Designing a minibinder for an Apple domain-containing protein

The starting design is a 71-residue minibinder that lays a strand alongside a strand of its target, an Apple domain-containing protein from Potamilus streckersoni.

Starting design: GVKMAFEKPGDDLSFALYIEKDDGFSDEEIEEILKKAKEFISEEFGIDASKLEVSYYESKKYDEYRFKVKK

Target: MRNKEDFVCIILILLIEYALSQDKCERGPCLGQFTFGHFLPRSVFTTKYEVSPYQCVIECLLRKQRCKSFNYRRSALSCQLCEEDSGPGGINLQPKAGLDHSNINTWRNIPVGHCKERNCSWTERCDSSKADSKSACVKMGNNLDAVLPSI

Predicted structure:
């Protein structure tokens, strides 16, 4: 019926329709890989709270020299950034309901907005949807009482 | 933008679509996005769209729709 080029065009049309009100994924959908129901049991160096899975991706991408993967816990809206990845030659994942794991190198076409221009403090997260770099760093909520930098 | 992730352990594929609440989509727009996501998964990964089961998770910051292949 339709070939892949027509399907990709439909997806791009959806992205264009929403470009005026939000960040857009350039050159197609924002696509990455999770291993659902699993986590990396070590190498976490920081945890971000009150973030969506997409915001977790942004936090890891902004630390590209150190962050290789992350664990995301949906019930806590928390994002554990990891220095190591999973897979061949890496650390074995362990099953855990409610946790999802992703290697950062599986994520492409992620718009980072003004986050690329700003280093936020360890008590902040970066919001890629903000209109300028001065407002991109947002303080994390009361759950930050337990957050400590790994260094 | 449309935010998707997939899991590919062997031959068992599953997908998650994440819709941030701050995007402000209406219910009708979300329904269309889900339809388009099924079409994308079907065409890109060669999966019969009628075999995709959808489950839903809501939180304060996002909605999540998981697509799994039923036998």
């Amino acid at each position: 019926m339709r070939n892949k080029e027509d399907f990709v065009c439909i997806i791009l049309i959806l992205l264009i329709e929403y470009a005026l009100s939000q960040d857009k994924c350039e050159r197609g959908p924002c696509l990455g890989q999770f291993t659902f129901g699993h986590f990396l049991p070590r190498s976490v160096f920081t945890t971000k709270y009150e973030v969506s899975p997409y915001q977790c991706v942004i936090e890891c991408l902004l630390r590209k020299q150190r962050c290789k993967s992350f664990n995301y816990r949906r019930s806590a809206l928390s994002c554990q950034l990891c220095e190591e990845d999973s897979g061949p030659g890496g650390i074995n994942l362990q099953p855990k309901a409610g946790l999802d794991h992703s290697n950062i190198n599986t994520w492409r076409n992620i718009p980072v907005g003004h986050c690329k221009e700003r280093n936020c403090s360890w008590t902040e997260r970066c919001d890629s949807s903000k209109a300028d770099s001065k407002s991109a760093c947002v303080k994390m909520g009361n759950n930050l009482d337990a957050v400590l930098p790994s260094i | 933008g449309v935010k998707m992730a997939f899991e590919k352990p062997g031959d068992d594929l599953s997908f998650a679509l994440y819709i941030e609440k701050d995007d402000g989509f209406s219910d009708e727009e979300i329904e269309e996005i889900l339809k388009k996501a099924k079409e994308f998964i079907s065409e890109e990964f060669g999966i019969d769209a009628s075999k995709l089961e959808v489950s839903y998770y809501e939180s304060k910051k996002y909605d999540e729709y998981r697509f799994k292949v039923k036998k």

The binder's M4 and F6 form backbone hydrogen bonds along target C30, G32 and F34. Across the binder's sheet, Y18 and Y62 rest against target P53, while E64 and R66 form salt bridges with target R74 and D100, respectively. All structures and outcomes here are computed, not measured. Residues are the binder's unless labelled as the target's.

Round 1. Does the E29W, Y57N variant hold the target more tightly? Result: Seemingly not; its predicted grip loosens. Helix residue E29 has no lasting contact, but Y57, on strand 3, lies against target R74 and hydrogen-bonds to its backbone. The smaller asparagine may lose that hold, though the variant cannot be placed reliably.

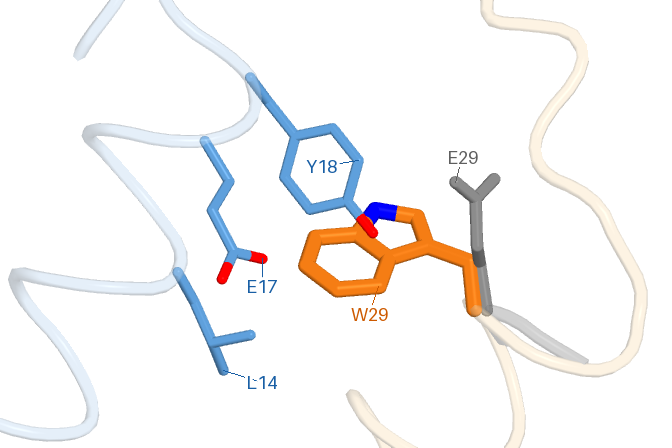
E29W is overlaid on the earlier pose, with the old side chain gray, the new one orange, and target L14, E17 and Y18 blue. Dashes in these pictures mark polar contacts in a single prediction; the description keeps to bonds found in a majority of the models.

Round 2. If the starting design acquires E7R and E43I, which way does predicted binding move? Result: Downward, most likely. E7, on strand 1, touches target F34, T35 and F36, while helix residue E43 has no regular partner. No dependable pose shows whether the charge reversal or the added hydrophobic group is responsible.

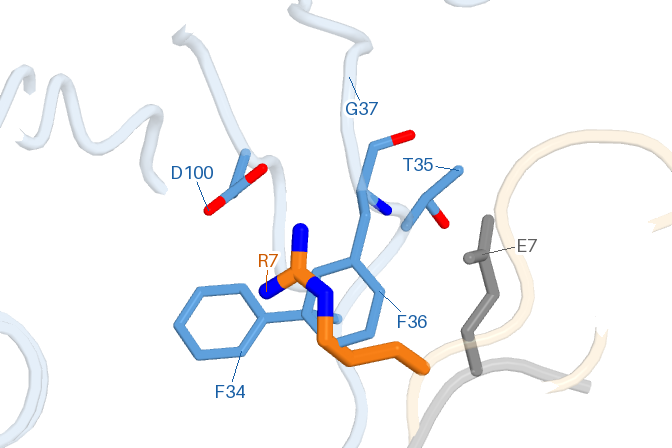
E7R is overlaid on the earlier pose near target F34, T35 and F36.

Round 3. Would E7Q with R66K bind more weakly or more strongly? Result: More weakly, the prediction suggests. E7 hydrogen-bonds to the backbone of target F36, and R66, on strand 4, pairs with target D100. Lysine keeps the charge but may miss arginine's reach; the new contacts are uncertain.

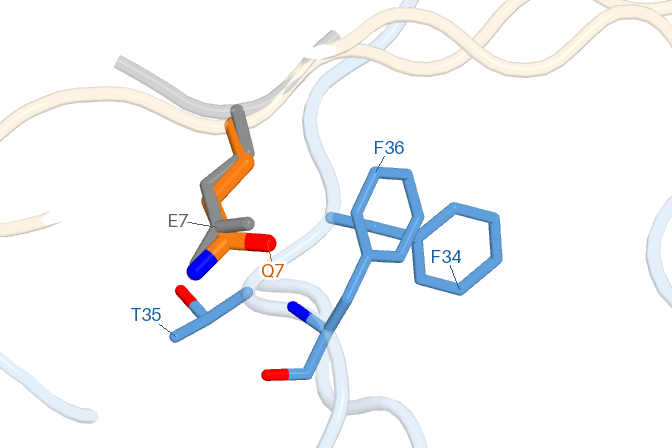
E7Q is overlaid on the earlier pose beside target F34, T35 and F36.

Round 4. Do A5Q and K36I tighten the hold? Result: Seemingly not; the modelled hold slackens. A5, on strand 1, nestles against target F34 and W107, whereas helix residue K36 makes no consistent contact. Glutamine may be too large for that spot, although the variant's placement is unresolved.

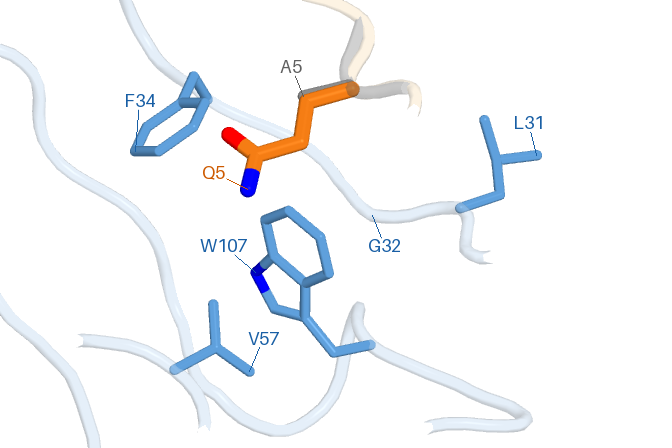
A5Q is superimposed on the earlier pose near target F34 and W107.

Round 5. Suppose the design gains E7D and E20P: where does binding go? Result: Down, by prediction. Aspartate shortens the side chain beside target F36. Proline removes the group with which E20 hydrogen-bonds to target S52, and may distort strand 2. Without a trustworthy pose, either explanation remains open.

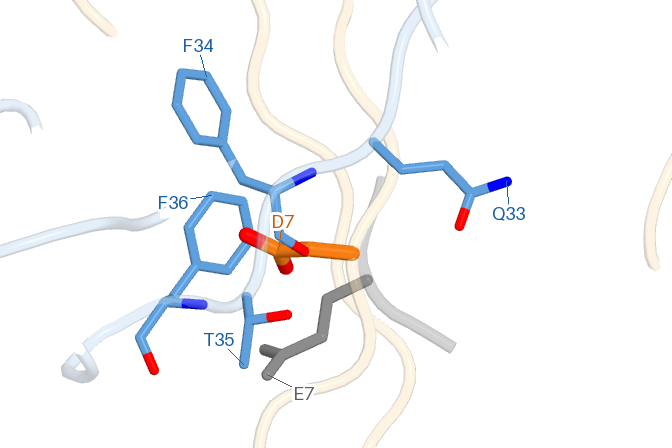
E7D is superimposed on the earlier pose near target F34, T35 and F36.

Round 6. Is the M4L, Y18L variant a weaker or stronger binder? Result: Weaker, as computed. M4 bonds to the target through its backbone, which leucine can also do. Losing the Y18 ring, which reaches from strand 2 to target F34 and P53, is plausibly the greater cost, but no clear pose confirms this.

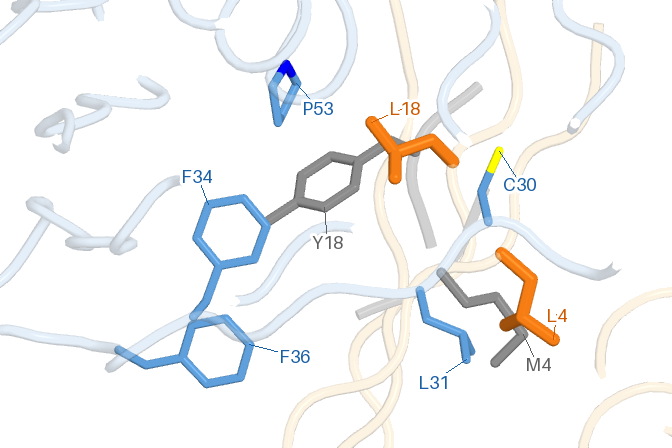
M4L and Y18L appear with target C30, L31, F34 and P53.

Round 7. Does the E39A, E44M, E64K variant grip more firmly? Result: Apparently not; its predicted grip weakens. Neither helix glutamate steadily touches the target. On strand 4, E64K puts a positive charge where target R74 had a negative partner, so repulsion is plausible, though the variant's position is uncertain.

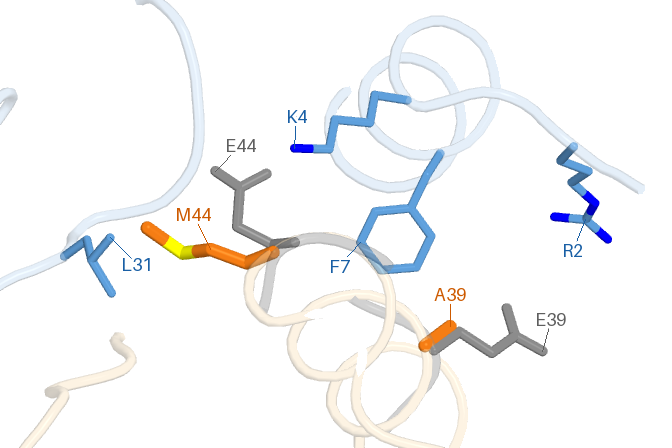
E44M and E39A are overlaid on the earlier pose with target R2, K4, F7 and L31.

Round 8. With F6V, D23K and I41L, which way would binding move? Result: The expected direction is downward. F6, on strand 1, covers target G32 and Q33, loop residue D23 only grazes target Q22, and helix residue I41 has no lasting contact. Valine may cover less surface, but no reliable pose emerges.

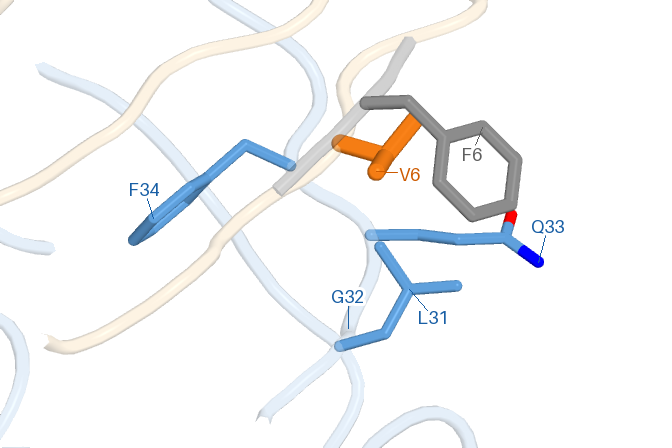
F6V is overlaid on the earlier pose beside target G32, Q33 and F34.

Round 9. Would A5I, K36Y and Y57S make binding weaker or stronger? Result: Weaker, most likely, in the prediction. Isoleucine may crowd target F34 and W107, and serine lacks the ring that meets target R74. The new helix tyrosine's role is unknown, since the variant cannot be positioned with confidence. The starting design still stands.

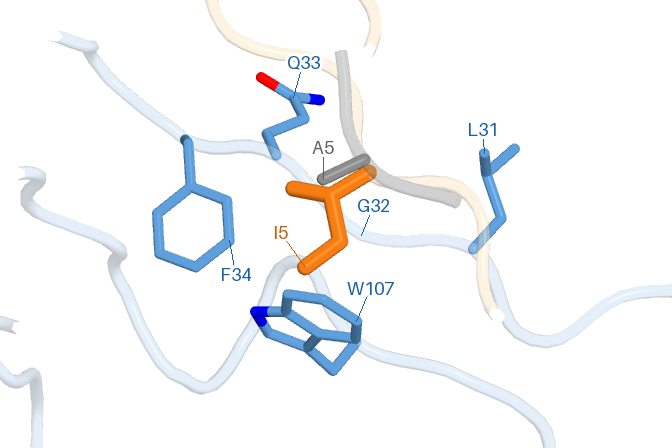
A5I is superimposed on the earlier pose near target F34 and W107.

Round 10. Does the K3I, F40Y, S59T variant hold on more tightly? Result: Seemingly yes, by a large predicted margin. On strand 1, I3 keeps lysine's contacts with target C30 and Y54 and adds target P53 and W107, a hydrophobic patch that probably suits a branched, uncharged side chain. In the helix, Y40 meets target L31, where F40 met target I11 and P29. Loop residue T59 settles against target L77, which serine only brushed.

The binder also shifts: E20 reaches target Y54, K60 forms a salt bridge with target E50, and E64 no longer sits near the like charge of target D100. No single edit can take the credit. All three carry forward in the best design so far.

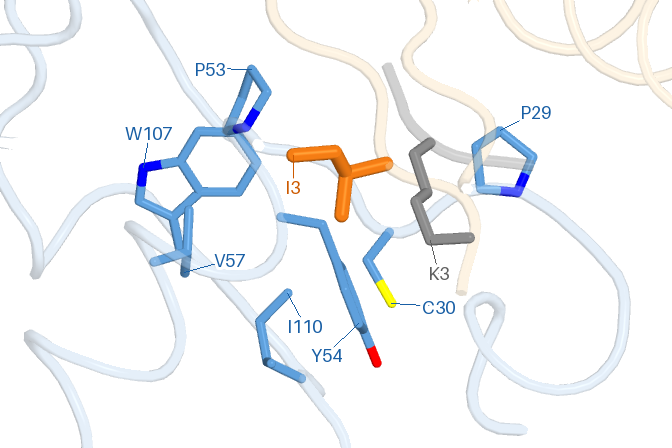
K3I appears among target C30, P53, Y54 and W107.

Round 11. If the best design so far acquires A16S, Y57F and K61E, where does predicted binding move? Result: Downward, most likely. S16, on strand 2, still touches target F36, and F57 still meets target R74, but S14 loses target F36. In the loop, E61 gives up target L77 and brings a negative charge near target E50, a likely source of repulsion.

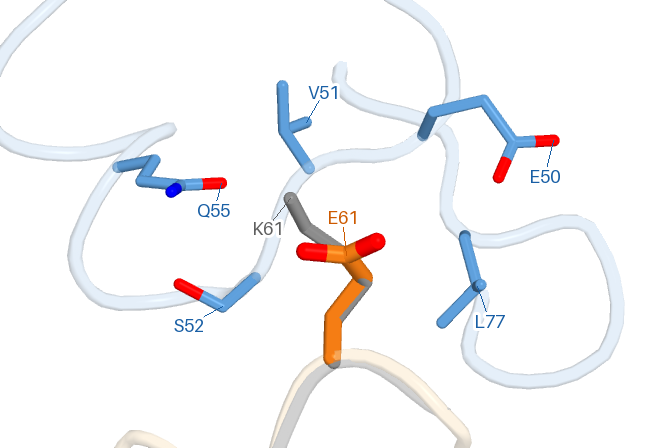
K61E appears with target E50, V51 and L77.

Round 12. Would S14P with L17F bind more weakly or more strongly? Result: More weakly, as modelled. Both lie on strand 2. P14 keeps the contact with target F36, but F17 loses leucine's contact with target P29. A5 and F6 also part from target W107 and G32, respectively, suggesting a disturbance that spreads to strand 1.

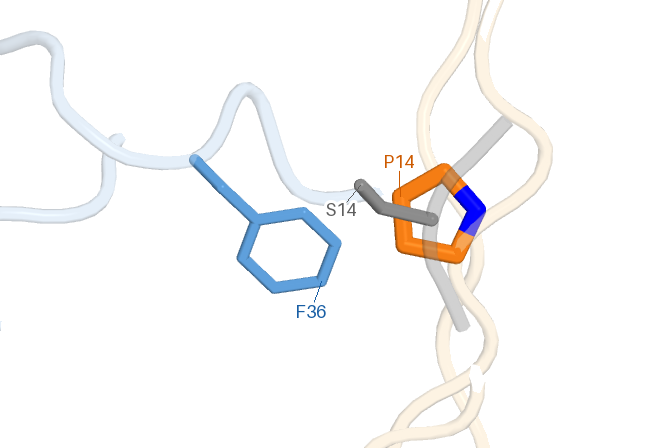
S14P appears beside target F36, with the old binder overlaid on the new pose.

Round 13. Do A5K, K8E and E64F strengthen the grip? Result: Seemingly not; the predicted grip loosens greatly. A5K puts a long, charged chain where alanine met target F34 and W107, and E64F removes the charge that pairs with target R74. Loop residue K8 has no stable contact to lose. Lacking a credible pose, the blame cannot be divided.

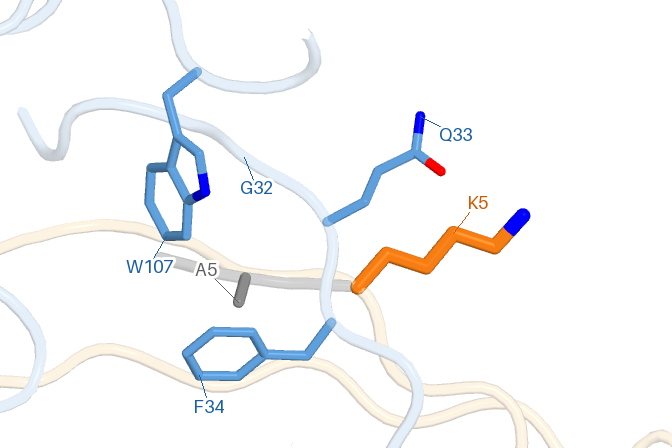
A5K is overlaid on the earlier pose near target F34 and W107.

Round 14. Suppose E7Y, T59Y and Y62W are added: which way does binding go? Result: Down, by prediction. Y7 trades target T35 for F34, Y59 leaves target L77 to hydrogen-bond with target R74, and W62, on strand 4, adds contact with that arginine. K61 gains hydrogen bonds too. However, A5 loses target W107, and F6 loses packing against target L31 and G32. These strand 1 losses may outweigh the gains.

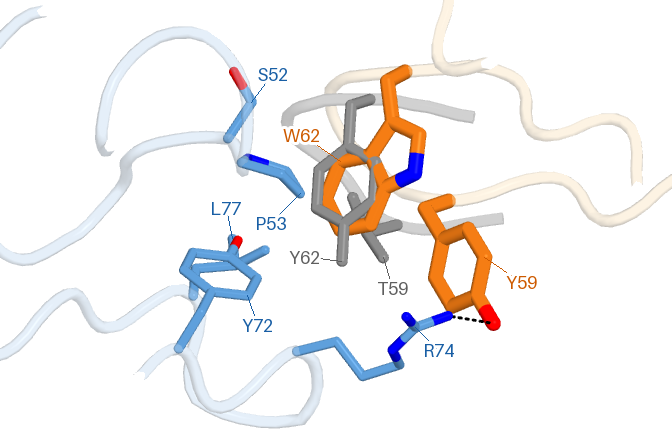
Y62W and T59Y appear with target P53, Y72, R74 and L77.

Round 15. Would M4L with K38L bind more weakly than the best design so far, or more strongly? Result: More strongly, the prediction suggests, and both edits carry forward. Like methionine, L4 touches target P29 and L31 and forms backbone bonds with target C30 and G32. Helix position 38 has no steady contact either way, and F6 loses target L31, so the contacts do not explain the gain. M4L also appears in round 6, so its partner edit or the surrounding design presumably matters.

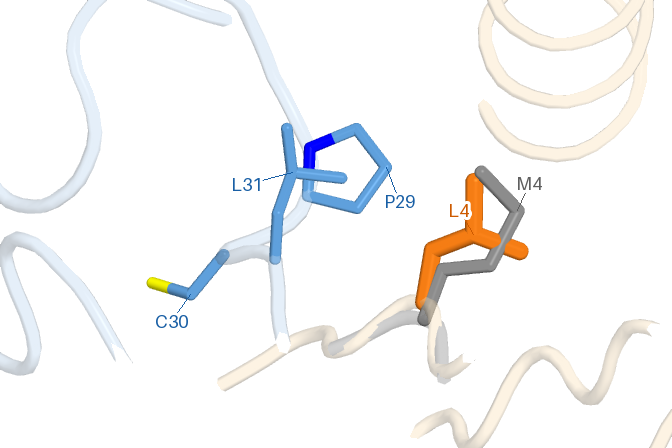
M4L appears with target P29, C30 and L31, with the old binder overlaid on the new pose.

Round 16. Does the E7Q, Y57M variant hold the target more tightly? Result: Seemingly not; its predicted grip stays similar, and neither edit is kept. Q7 loses target T35 but hydrogen-bonds to the backbone of target F36, while M57 still meets target R74. K61 gains target V51, perhaps helping offset contacts lost by S14, T59 and Y62.

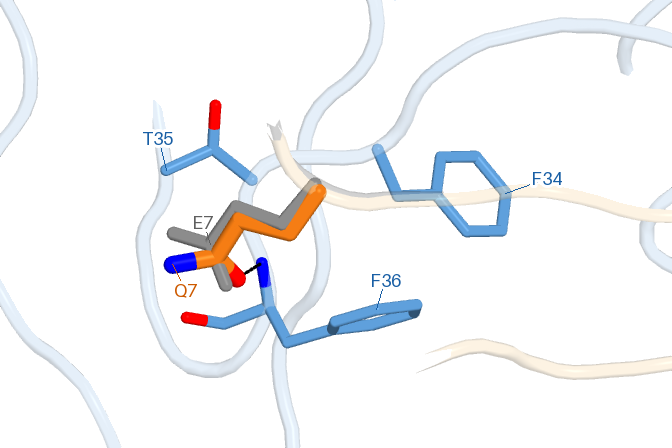
E7Q appears beside target F34, T35 and F36.

The best design overall comes from round 15. It carries K3I, M4L, K38L, F40Y and S59T, and is predicted to bind far better than the start, with a confidently modelled interface.

Final design: GVILAFEKPGDDLSFALYIEKDDGFSDEEIEEILKKALEYISEEFGIDASKLEVSYYETKKYDEYRFKVKK

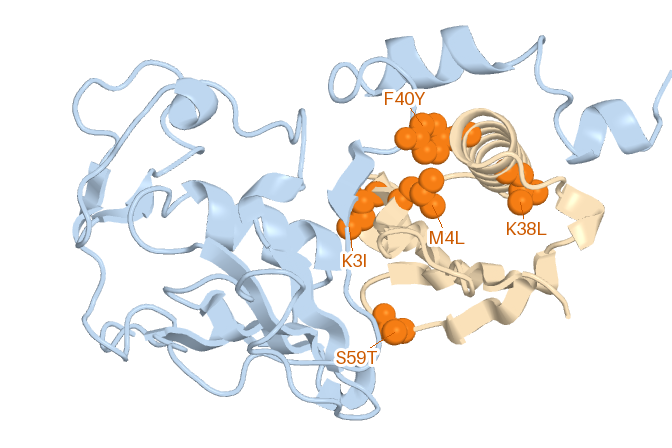
The final complex shows the target in pale blue and the binder in pale orange, with side chains that differ from the start as orange spheres.

The predictions favor a binder whose first strand pairs, backbone to backbone, with target C30, G32 and F34. Along it, they favor hydrophobic I3 against target P53, Y54 and W107, nonpolar L4 against target P29 and L31, small A5, and aromatic F6. The preferred design also sets tyrosines 18 and 62 against target P53, Y40 against target L31, and compact T59 against target L77. Its charges complement the target's: K60, E64 and R66 pair with target E50, R74 and D100, respectively.

The predictions disfavor variants with larger residues at position 5, proline in strand 2, small polar residues at 57, a negative charge at 61, or loss of the acid at 64. Because every round combines edits, each of these preferences is an inference.